# Designing a nanobody against a pentapeptide repeat protein from Carnobacteriaceae

The target is a pentapeptide repeats family protein from Carnobacteriaceae; the sequence may be one domain of it.

Target sequence: MKPIKKELPRIPKQLILADFDEIEDEAFYENCLFENCTLSNRQLDKVCFKHSRFINVTFENMTFHQLELLDVEFHKCNISNTEMIGVILHRSLLKGSKFVGCNFSEGMVLDTSFEDCFGNYSFFSYTTFKRVVFEATSLIESDFFEVKWQKLQFDQCNLDGANFMNTDLRGLDFSTSTFEKIALSFDLLKGCTINPQQSLVLVAALGVNIS

Starting nanobody, the first template: QVQLQESGGGLVMTGGSLRLSCAVSGRTDIINIYAWFRQAPGKEREFVSGMNLRSRSTYSADSVKDRFTISRDKTKNTVYLQMNSLKPEDTAVYYCAASALSSDDDISNEDYYFYWGQGTQVTVSS

Backbone model:
């Protein structure tokens, strides 16, 4: 599978060690390193993290409204079950991280990679993707309902039970990924790339008996 | 979802002025940047002027600097482009655009705008 050419996170060489002790609505963090810390039990509006790195950070019982993540990296983080409807992920990387049950619905994800992640049951409904790569990432039962996209790649992902209903699949390539079940709109399938095993899955979904 | 509709275009003589309006509706609370772009016949669309609501900064292309001013009326949810000292090279279709992004560094990059109006024609005659 050919790599997508995209912008990468712009993170400075020197970062300021920070924590979440004084975080409030509309907080703006720039050039920060958050390491081995937890943000819990908050609802925060219009927080922005810019040019920053998160290492072994946990979000616990968090809701973000209008979160913006610009030029950030998450390494070995756990943001599972975080509510972030309408999130902006711009020139960002999540690596070796968990976003199980995380809600990215109605988001905008630009120039972003998810690498070696666990994102089962995550929600990306009504999200816009532009130049986005999911690589070696588990997305079991994830929701990609009615997604708008331009250059979206799933490479070596587990998409079993994922939902792509009402999402245009022209040019999307599932062939290096796996699924035993997938929801999709057959009238939007033209131009999608699949492997031979996946063709059997789709034909069986039409009610065809395979012997 | 955000909807944008431009108005105020038309024919104007060189040296004249026009004010374009962009009516904004829908989920306007998610927008941090408004901008105007323009496209002359046979040319690529180009950035004209933009404003970042979060940083409160405004930016303009060098070709229109000091002649065009972007502004906003929050009460009316309307974005304006005041165009003064118009030149024939300003002739174009003008587009209003909006973005949820907040980065000033990317304000001139049309690739990061996902909400666009249909455009309004401005014609500057000699």
């Amino acid at each position: 599978m050919k790599p997508i050419k995209k912008e990468l996170p712009r993170i400075p060489k020197q970062l300021i060690l920070a924590d979440f002790d004084e975080i409030e609505d509309e907080a703006f963090y720039e050039n920060c390193l958050f390491e081995n810390c937890t943000l819990s039990n908050r609802q925060l509006d219009k927080v922005c993290f810019k040019h920053s790195r998160f290492i072994n950070v946990t979000f616990e019982n968090m809701t973000f409204h209008q979160l913006e993540l610009l030029d950030v990296e998450f390494h070995k983080c756990n943001i599972s079950n975080t509510e972030m409807i309408g999130v902006i992920l711009h020139r960002s990387l999540l690596k070796g991280s968990k976003f199980v049950g995380c809600n990215f619905s109605e988001g905008m994800v630009l120039d972003t990679s998810f690498e070696d992640c666990f994102g089962n049951y995550s929600f990306f409904s009504y999200t816009t993707f532009k130049r986005v790569v999911f690589e070696a990432t588990s997305l079991i039962e994830s929701d990609f309902f009615e997604v708008k996209w331009q250059k979206l790649q799933f490479d070596q992902c587990n998409l079993d039970g994922a939902n792509f209903m009402n999402t245009d699949l022209r040019g999307l390539d599932f062939s290096t990924s796996t699924f035993e079940k997938i929801a999709l709109s057959f009238d939007l399938l033209k131009g999608c790339t699949i492997n031979p095993q996946q063709s059997l899955v789709l034909v069986a979904a039409l009610g065809v008996n395979i012997s | 979802q955000v909807q944008l509709q431009e108005s105020g275009g038309g024919l104007v003589m060189t040296g004249g002025s026009l004010r374009l309006s962009c009516a904004v509706s829908g989920r306007t609370d998610i927008i941090n940047i408004y901008a105007w772009f323009r496209q002359a016949p046979g040319k690529e669309r180009e950035f004209v002027s933009g404003m970042n609501l979060r940083s409160r900064s405004t930016y303009s292309a060098d070709s229109v600097k000091d002649r065009f001013t972007i502004s906003r009326d929050k009460t009316k949810n309307t974005v304006y482009l005041q165009m003064n000292s118009l030149k024939p090279e300003d002739t174009a279709v003008y587009y209003c655009a909006a973005s949820a992004l907040s980065s000033d560094d990317d304000i001139s990059n049309e690739d990061y705008y996902f909400y666009w109006g249909q455009g309004t024609q401005v014609t500057v005659s000699s």

Every structure and every change in binding described here was computed by a structure prediction model, not measured. Residues are numbered sequentially along each chain, not by an antibody scheme.

## A100P/S103D/Y112E

This design combined three swaps in CDR3, and it is predicted to destabilize the complex strongly. In the template, the binder's Ala100 packed on the target's Ile88, Ser103 lay near Glu68 and Leu70, and Tyr112 packed on His90 and Leu110 while hydrogen bonding to the target's Asp111. The model settled on no clear placement for the new side chains. Asp103 would probably have put a negative charge near Glu68, but the three effects can't be separated. The template stayed as it was.

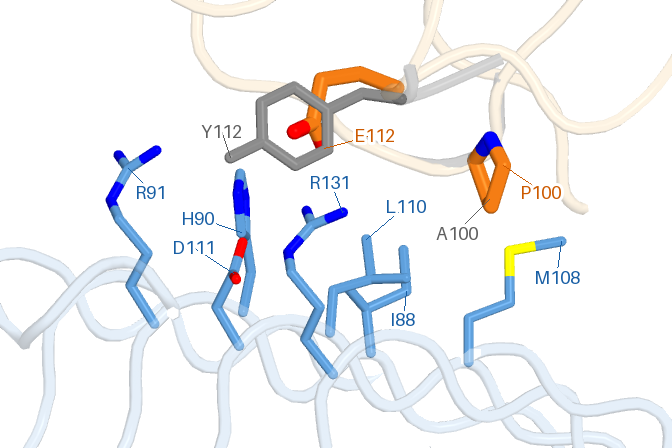
Y112E and A100P laid onto the earlier design's pose, with the old side chains gray, the new ones orange and target residues, including Ile88, His90 and Leu110, blue. Throughout, dashed lines are the polar contacts of just the one model drawn; the text goes by what most predictions agree on, which may be fewer bonds.

## I30Q/D111Q

Here one swap fell in CDR1 and the other in CDR3. The design is a poorer predicted binder, by a plain margin. Binder Asp111 had formed salt bridges with the target's Lys130 and Arg131, and its backbone hydrogen bonded to Lys130; Ile30 only grazed Gln66. Glutamine is close to aspartate in character but carries no charge, so losing the salt bridges is a likely cause, though I30Q may have contributed. The template was kept.

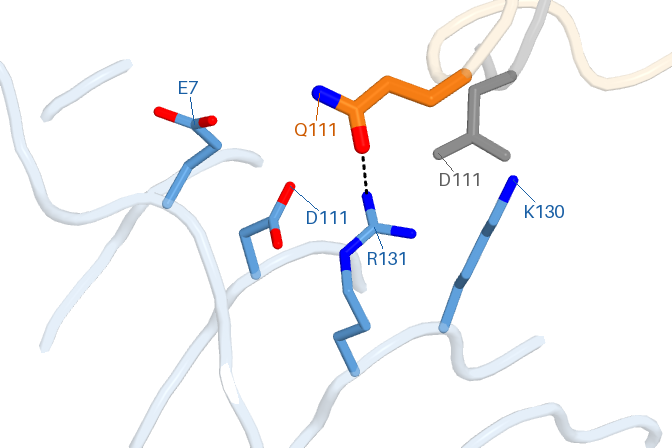
D111Q beside target residues Glu7, Asp111, Lys130 and Arg131.

## D29I/S102R/D111G

With one swap in CDR1 and two in CDR3, computed binding went down by a large margin. The binder's Ser102 had hydrogen bonded to the target's Glu68 through both side chain and backbone, Asp111 had held Lys130 and Arg131, and Asp29 had made slight contact with Lys46 and Gln66. Glycine has no side chain with which to form those salt bridges, which probably hurt. Arg102 could in principle have attracted Glu68, but no reliable new contacts were modelled. The design was dropped.

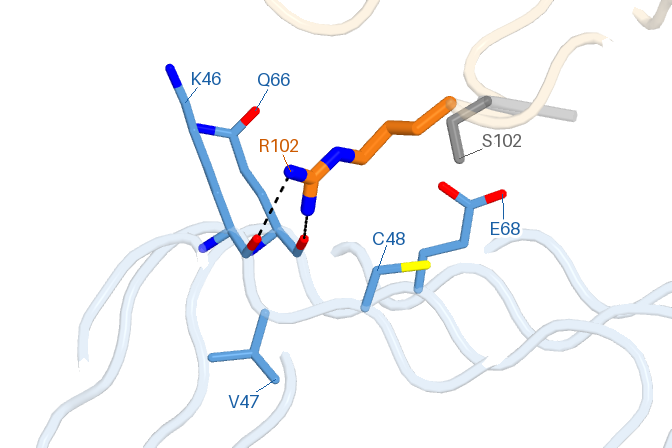
S102R beside target residues Lys46, Val47, Cys48, Gln66 and Glu68.

## A100R/S103T/F114E

All three swaps were in CDR3, and together they are predicted to stabilize the complex by a plain margin, so this design became the new template. Arg100 kept the packing on the target's Ile88 and added side-chain hydrogen bonds to the backbone of Gly86 and Glu106. Thr103 packed on Leu70. Glu114 kept only Met108 from the broader set that Phe114 had touched (Met108, Leu110, Thr128 and Lys130), and the binder's Tyr115 lost Met108. Arginine's long, polar side chain probably helped; the contacts don't explain what F114E added, if anything.

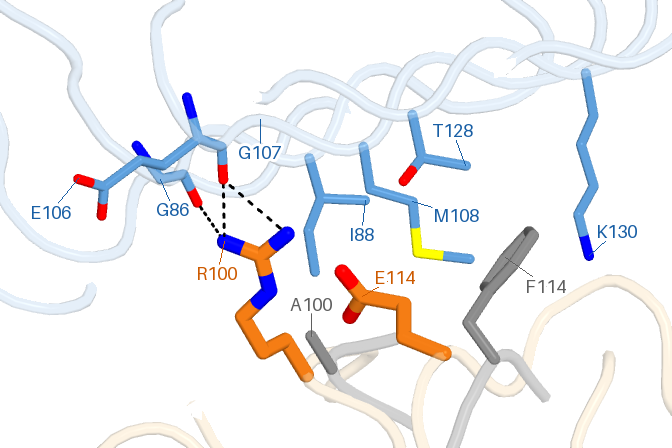
A100R and F114E beside target residues including Gly86, Ile88, Glu106 and Met108.

## R100A/T103D/D106L

This design changed three CDR3 positions of the new template, and predicted affinity decreased sharply. Arg100 had its hydrogen bonds to the target's Gly86 and Glu106, Thr103 its packing on Leu70, and the binder's Asp106 a salt bridge with Arg91 plus packing on His90. Alanine and leucine can't replace those polar interactions, and Asp103 would again bring negative charge near Glu68. Any of the three could have done the damage. The template was unchanged.

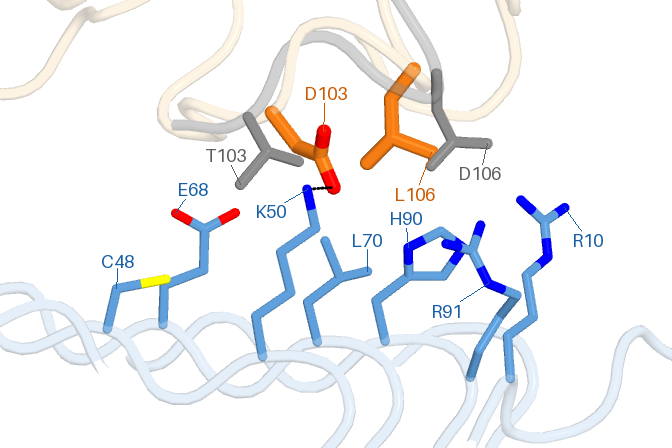
T103D and D106L beside target residues including Glu68, Leu70, His90 and Arg91.

## S102N/Y112F

The two swaps, both in CDR3, are predicted to diminish binding greatly. Ser102 had hydrogen bonded to the target's Glu68 through side chain and backbone. Tyr112 had hydrogen bonded to His90 and the target's Asp111 while packing on His90 and Leu110. Phenylalanine keeps the ring but loses the hydroxyl, and asparagine is bulkier than serine. Without a dependable pose for either, the loss can't be assigned. The template remained in place.

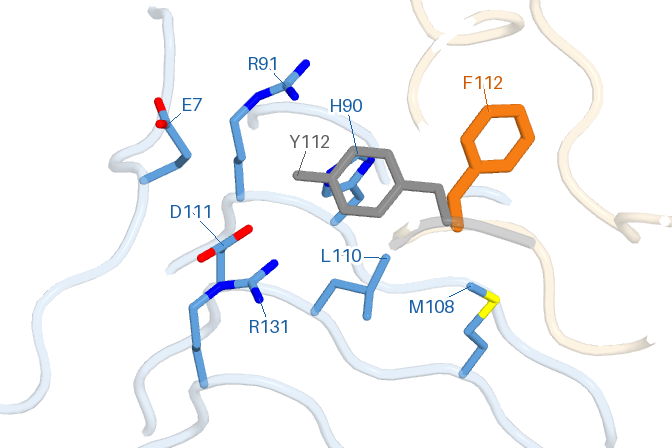
Y112F beside target residues including His90, Met108, Leu110 and Asp111.

## R27Y/R54K/Y112Q

One residue in each CDR was swapped, and the result is a far poorer predicted binder. In CDR1, Arg27 had formed a salt bridge with the target's Glu106; in CDR2, Arg54 had hydrogen bonded through its side chain to the backbone of Glu26 and Lys46; in CDR3, Tyr112 had covered His90 and Leu110. Tyrosine at 27 can't supply the lost positive charge, a probable part of the drop, but the other swaps may matter as much. The design was not carried forward.

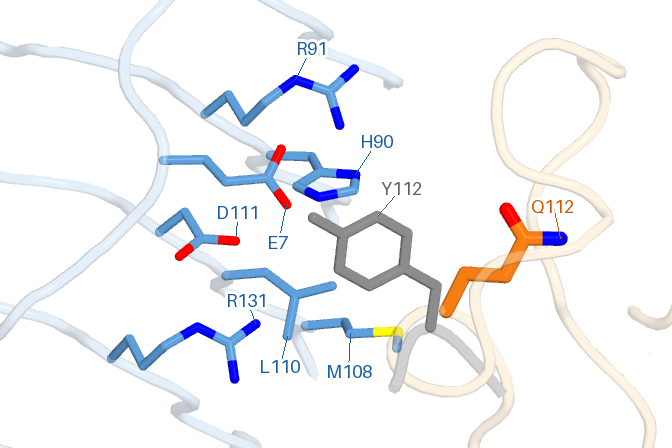
Y112Q beside target residues including His90, Arg91, Leu110 and Asp111.

## R100W/Y112S

Both swaps sat in CDR3, and computed binding fell heavily. Arg100 had combined packing on the target's Ile88 with hydrogen bonds to the backbone of Gly86 and Glu106; Tyr112 had packed on His90 and Leu110. Tryptophan is large but uncharged, and serine is too small to cover much nonpolar surface, so both exchanges plausibly cost something. The new contacts were left unresolved, and the template stood.

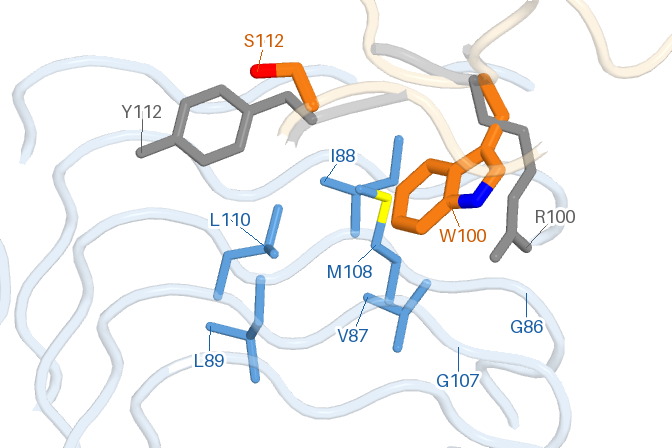
R100W and Y112S laid onto the earlier design's pose, beside target residues including Gly86, Ile88, Met108 and Leu110.

## I30F/D105R

This pair joined a CDR1 swap to a CDR3 swap, and it is predicted to destabilize the complex by a large margin. Ile30 had packed on the target's Gln66, and the binder's Asp105 had formed a salt bridge with Lys50. Arginine at 105 reverses the charge, so repulsion from Lys50 is the likeliest problem, although I30F was not tested apart from it. The template carried on unaltered.

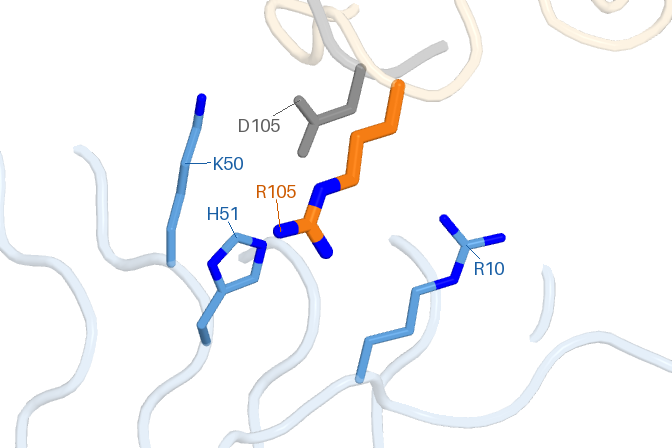
D105R beside target residues Arg10, Lys50 and His51.

## I30R/R100L/D106F

With one swap in CDR1 and two in CDR3, this design also suffered a large predicted loss of affinity. Ile30 had packed on the target's Gln66, Arg100 had hydrogen bonded to the Gly86 and Glu106 backbone, and the binder's Asp106 had paired with Arg91. Leucine and phenylalanine bring nonpolar bulk but neither hydrogen bonds nor charge, a reasonable explanation for at least part of the fall. The design was set aside.

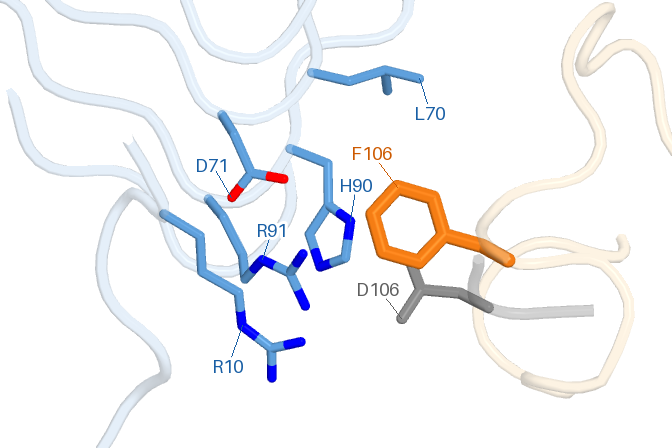
D106F beside target residues Arg10, Leu70, Asp71, His90 and Arg91.

## D105Y/Y112R

Two CDR3 residues were swapped, and the design is predicted to bind much more weakly. Asp105 had been paired with the target's Lys50, and Tyr112 had packed on His90 and Leu110. Tyrosine at 105 lacks the charge for that salt bridge, while Arg112 places a positive charge in a region that includes the target's Arg91. Both are plausible costs, but no firm contacts were modelled to weigh them. The template was retained.

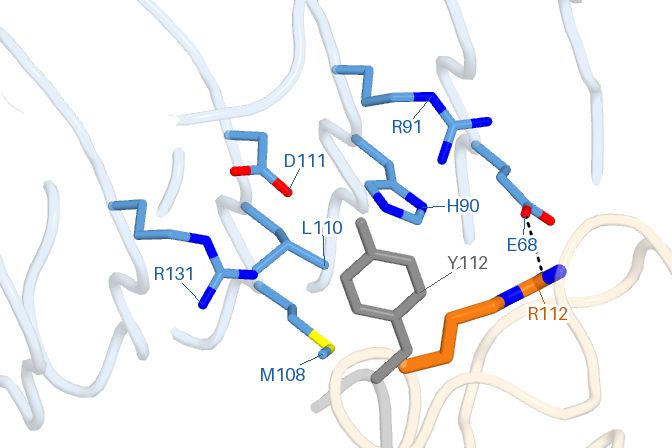
Y112R beside target residues including Glu68, His90, Arg91 and Leu110.

## L101I/Y112L

These two CDR3 swaps are predicted to boost binding by a plain margin, and the design became the template. Ile101 still packed on the target's Ile88, as Leu101 had. Leu112 kept the packing on His90 and Leu110 but gave up the hydrogen bonds Tyr112 had made to His90 and the target's Asp111. A nonpolar side chain evidently suits this spot in the model, and the tyrosine's hydrogen bonds look dispensable. How the gain divides between the swaps is unknown.

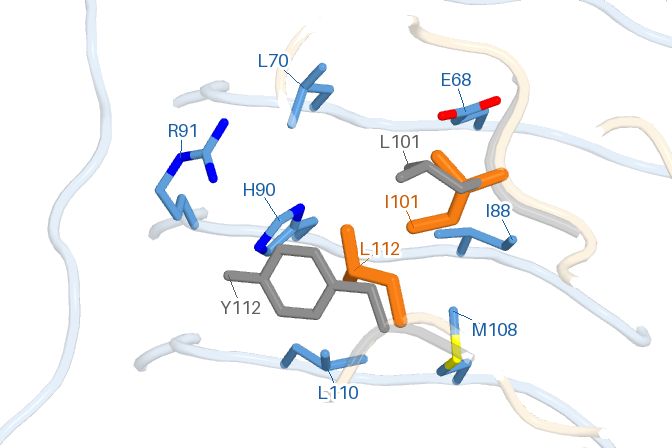
Y112L and L101I beside target residues including Ile88, His90 and Leu110.

## T103I/L112Q/E114I

Three CDR3 swaps were made on the updated template, and predicted affinity dropped by a large margin. Yet Ile103 made more contacts than Thr103, packing on the target's Phe28, Cys48, Lys50, Glu68 and Leu70, with a backbone hydrogen bond to Glu68. Elsewhere, Gln112 no longer touched His90 and had only slight contact with Met108 and Leu110, and Ile114 met Met108 and Thr128 just as lightly. The weakened packing at 112 and 114 may have outweighed the gain at 103. The template held.

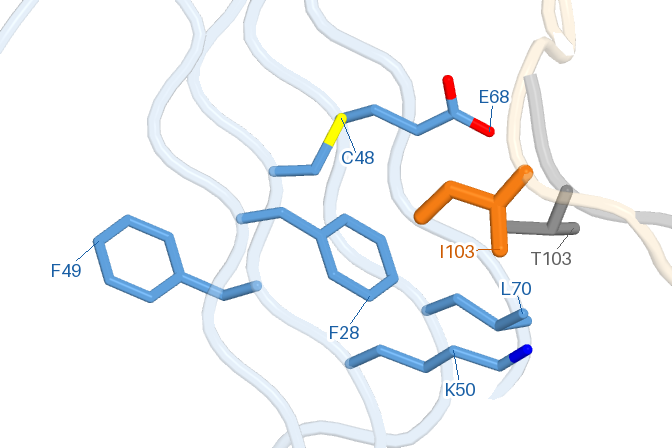
T103I beside target residues Phe28, Cys48, Phe49, Lys50, Glu68 and Leu70.

## R54Y/R100N

Swapping one arginine in CDR2 and another in CDR3 is predicted to weaken the complex severely. Arg54 had hydrogen bonded to the backbone of the target's Lys46, and Arg100 to that of Gly86 and Glu106. Asparagine is polar but much shorter than arginine, so it may not reach the same partners. The share owed to R54Y is unknown, and the template did not change.

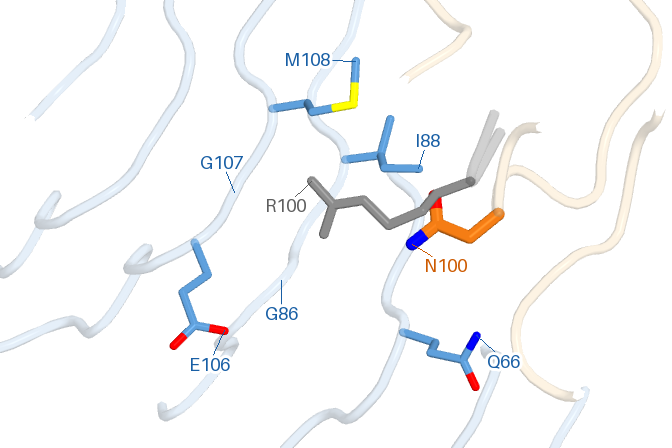
R100N beside target residues including Gly86, Ile88, Glu106 and Met108.

## S102N/D106E

Both of these CDR3 swaps were conservative in character, yet the design is a poorer predicted binder, plainly so. Asn102 kept the backbone hydrogen bond to the target's Glu68 but lost the side-chain one. Glu106 kept its salt bridge with Arg91 and gained one with Arg10, but no longer packed on His90. The binder's Asp105 also lost its salt bridge with Lys50, and Leu112 its packing on Leu110. These losses probably outweighed the added charge pairing. The template was kept.

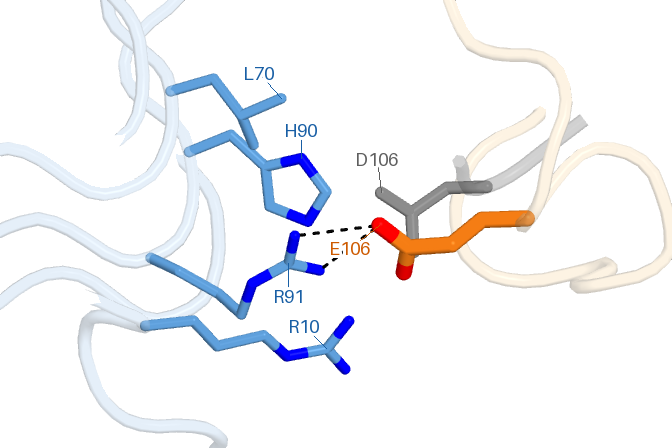
D106E beside target residues Arg10, Leu70, His90 and Arg91.

## I101V/T103V

The two CDR3 swaps gave a better predicted binder, by a plain margin, and the design replaced the template. Val101 held the packing on the target's Ile88. Val103 reached Phe28, Cys48, Glu68 and Leu70, where Thr103 had packed on Leu70 alone, and its backbone hydrogen bonded to Glu68. The extra nonpolar contact at 103 is the likeliest source of the gain, even though Leu112 lost its listed packing on His90 and Leu110.

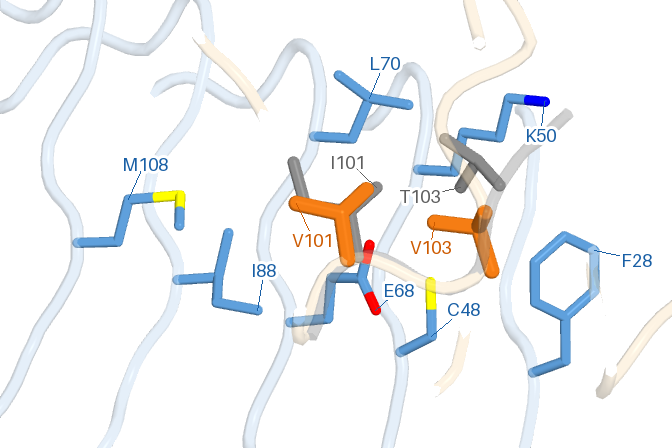
T103V and I101V beside target residues including Phe28, Cys48, Leu70 and Ile88.

## The overall best design

The I101V/T103V design finished as the overall best, with computed binding far above the starting nanobody's. Relative to the start it carries A100R, L101V, S103V, Y112L and F114E.

Final sequence: QVQLQESGGGLVMTGGSLRLSCAVSGRTDIINIYAWFRQAPGKEREFVSGMNLRSRSTYSADSVKDRFTISRDKTKNTVYLQMNSLKPEDTAVYYCAASRVSVDDDISNEDLYEYWGQGTQVTVSS

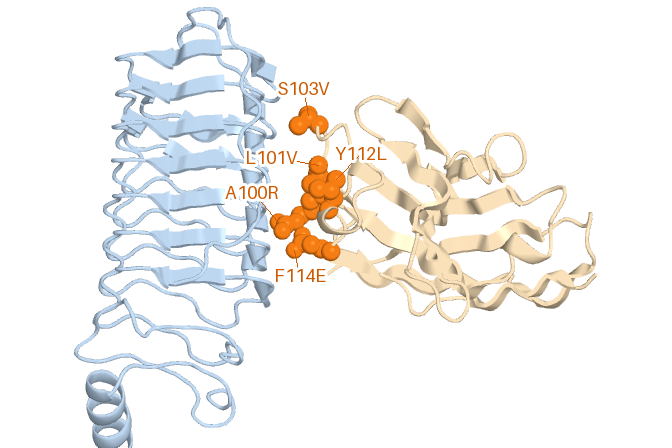
The whole final complex, with the target pale blue, the binder pale orange and the side chains that differ from the start shown as orange spheres.

## What this target wants from a binder

The predictions favor a CDR3 that alternates between gripping charge and covering nonpolar surface. Position 103 is best served by a compact nonpolar side chain: valine was in the best design, while both designs with aspartate there fared badly. Isoleucine made similar contacts but came with other swaps in a losing design, so it remains open. Position 101 needs a modest aliphatic residue against the target's Ile88.

Position 100 favors arginine, which reaches the backbone of Gly86 and Glu106; alanine, tryptophan, leucine and asparagine all appeared in designs that lost, though never alone. Ser102 is worth keeping for its hydrogen bonds to Glu68. Acids belong at 105, 106 and 111, facing the target's Lys50, Arg91, and Lys130 with Arg131. At 106 even glutamate came with a loss, so aspartate is the safer choice.

Position 112 did best with leucine; polar, charged and phenylalanine versions all sat in losing designs, and its contacts don't fully explain the preference. Glutamate at 114 was part of every improved design, for reasons the contacts leave unclear. Outside CDR3, the predictions favor keeping Arg27 near Glu106 and Arg54 near the Lys46 backbone, and they give no support for replacing Ile30. The main things to avoid are acids at 103, lost or reversed charge at 105 and 111, and replacing Arg100.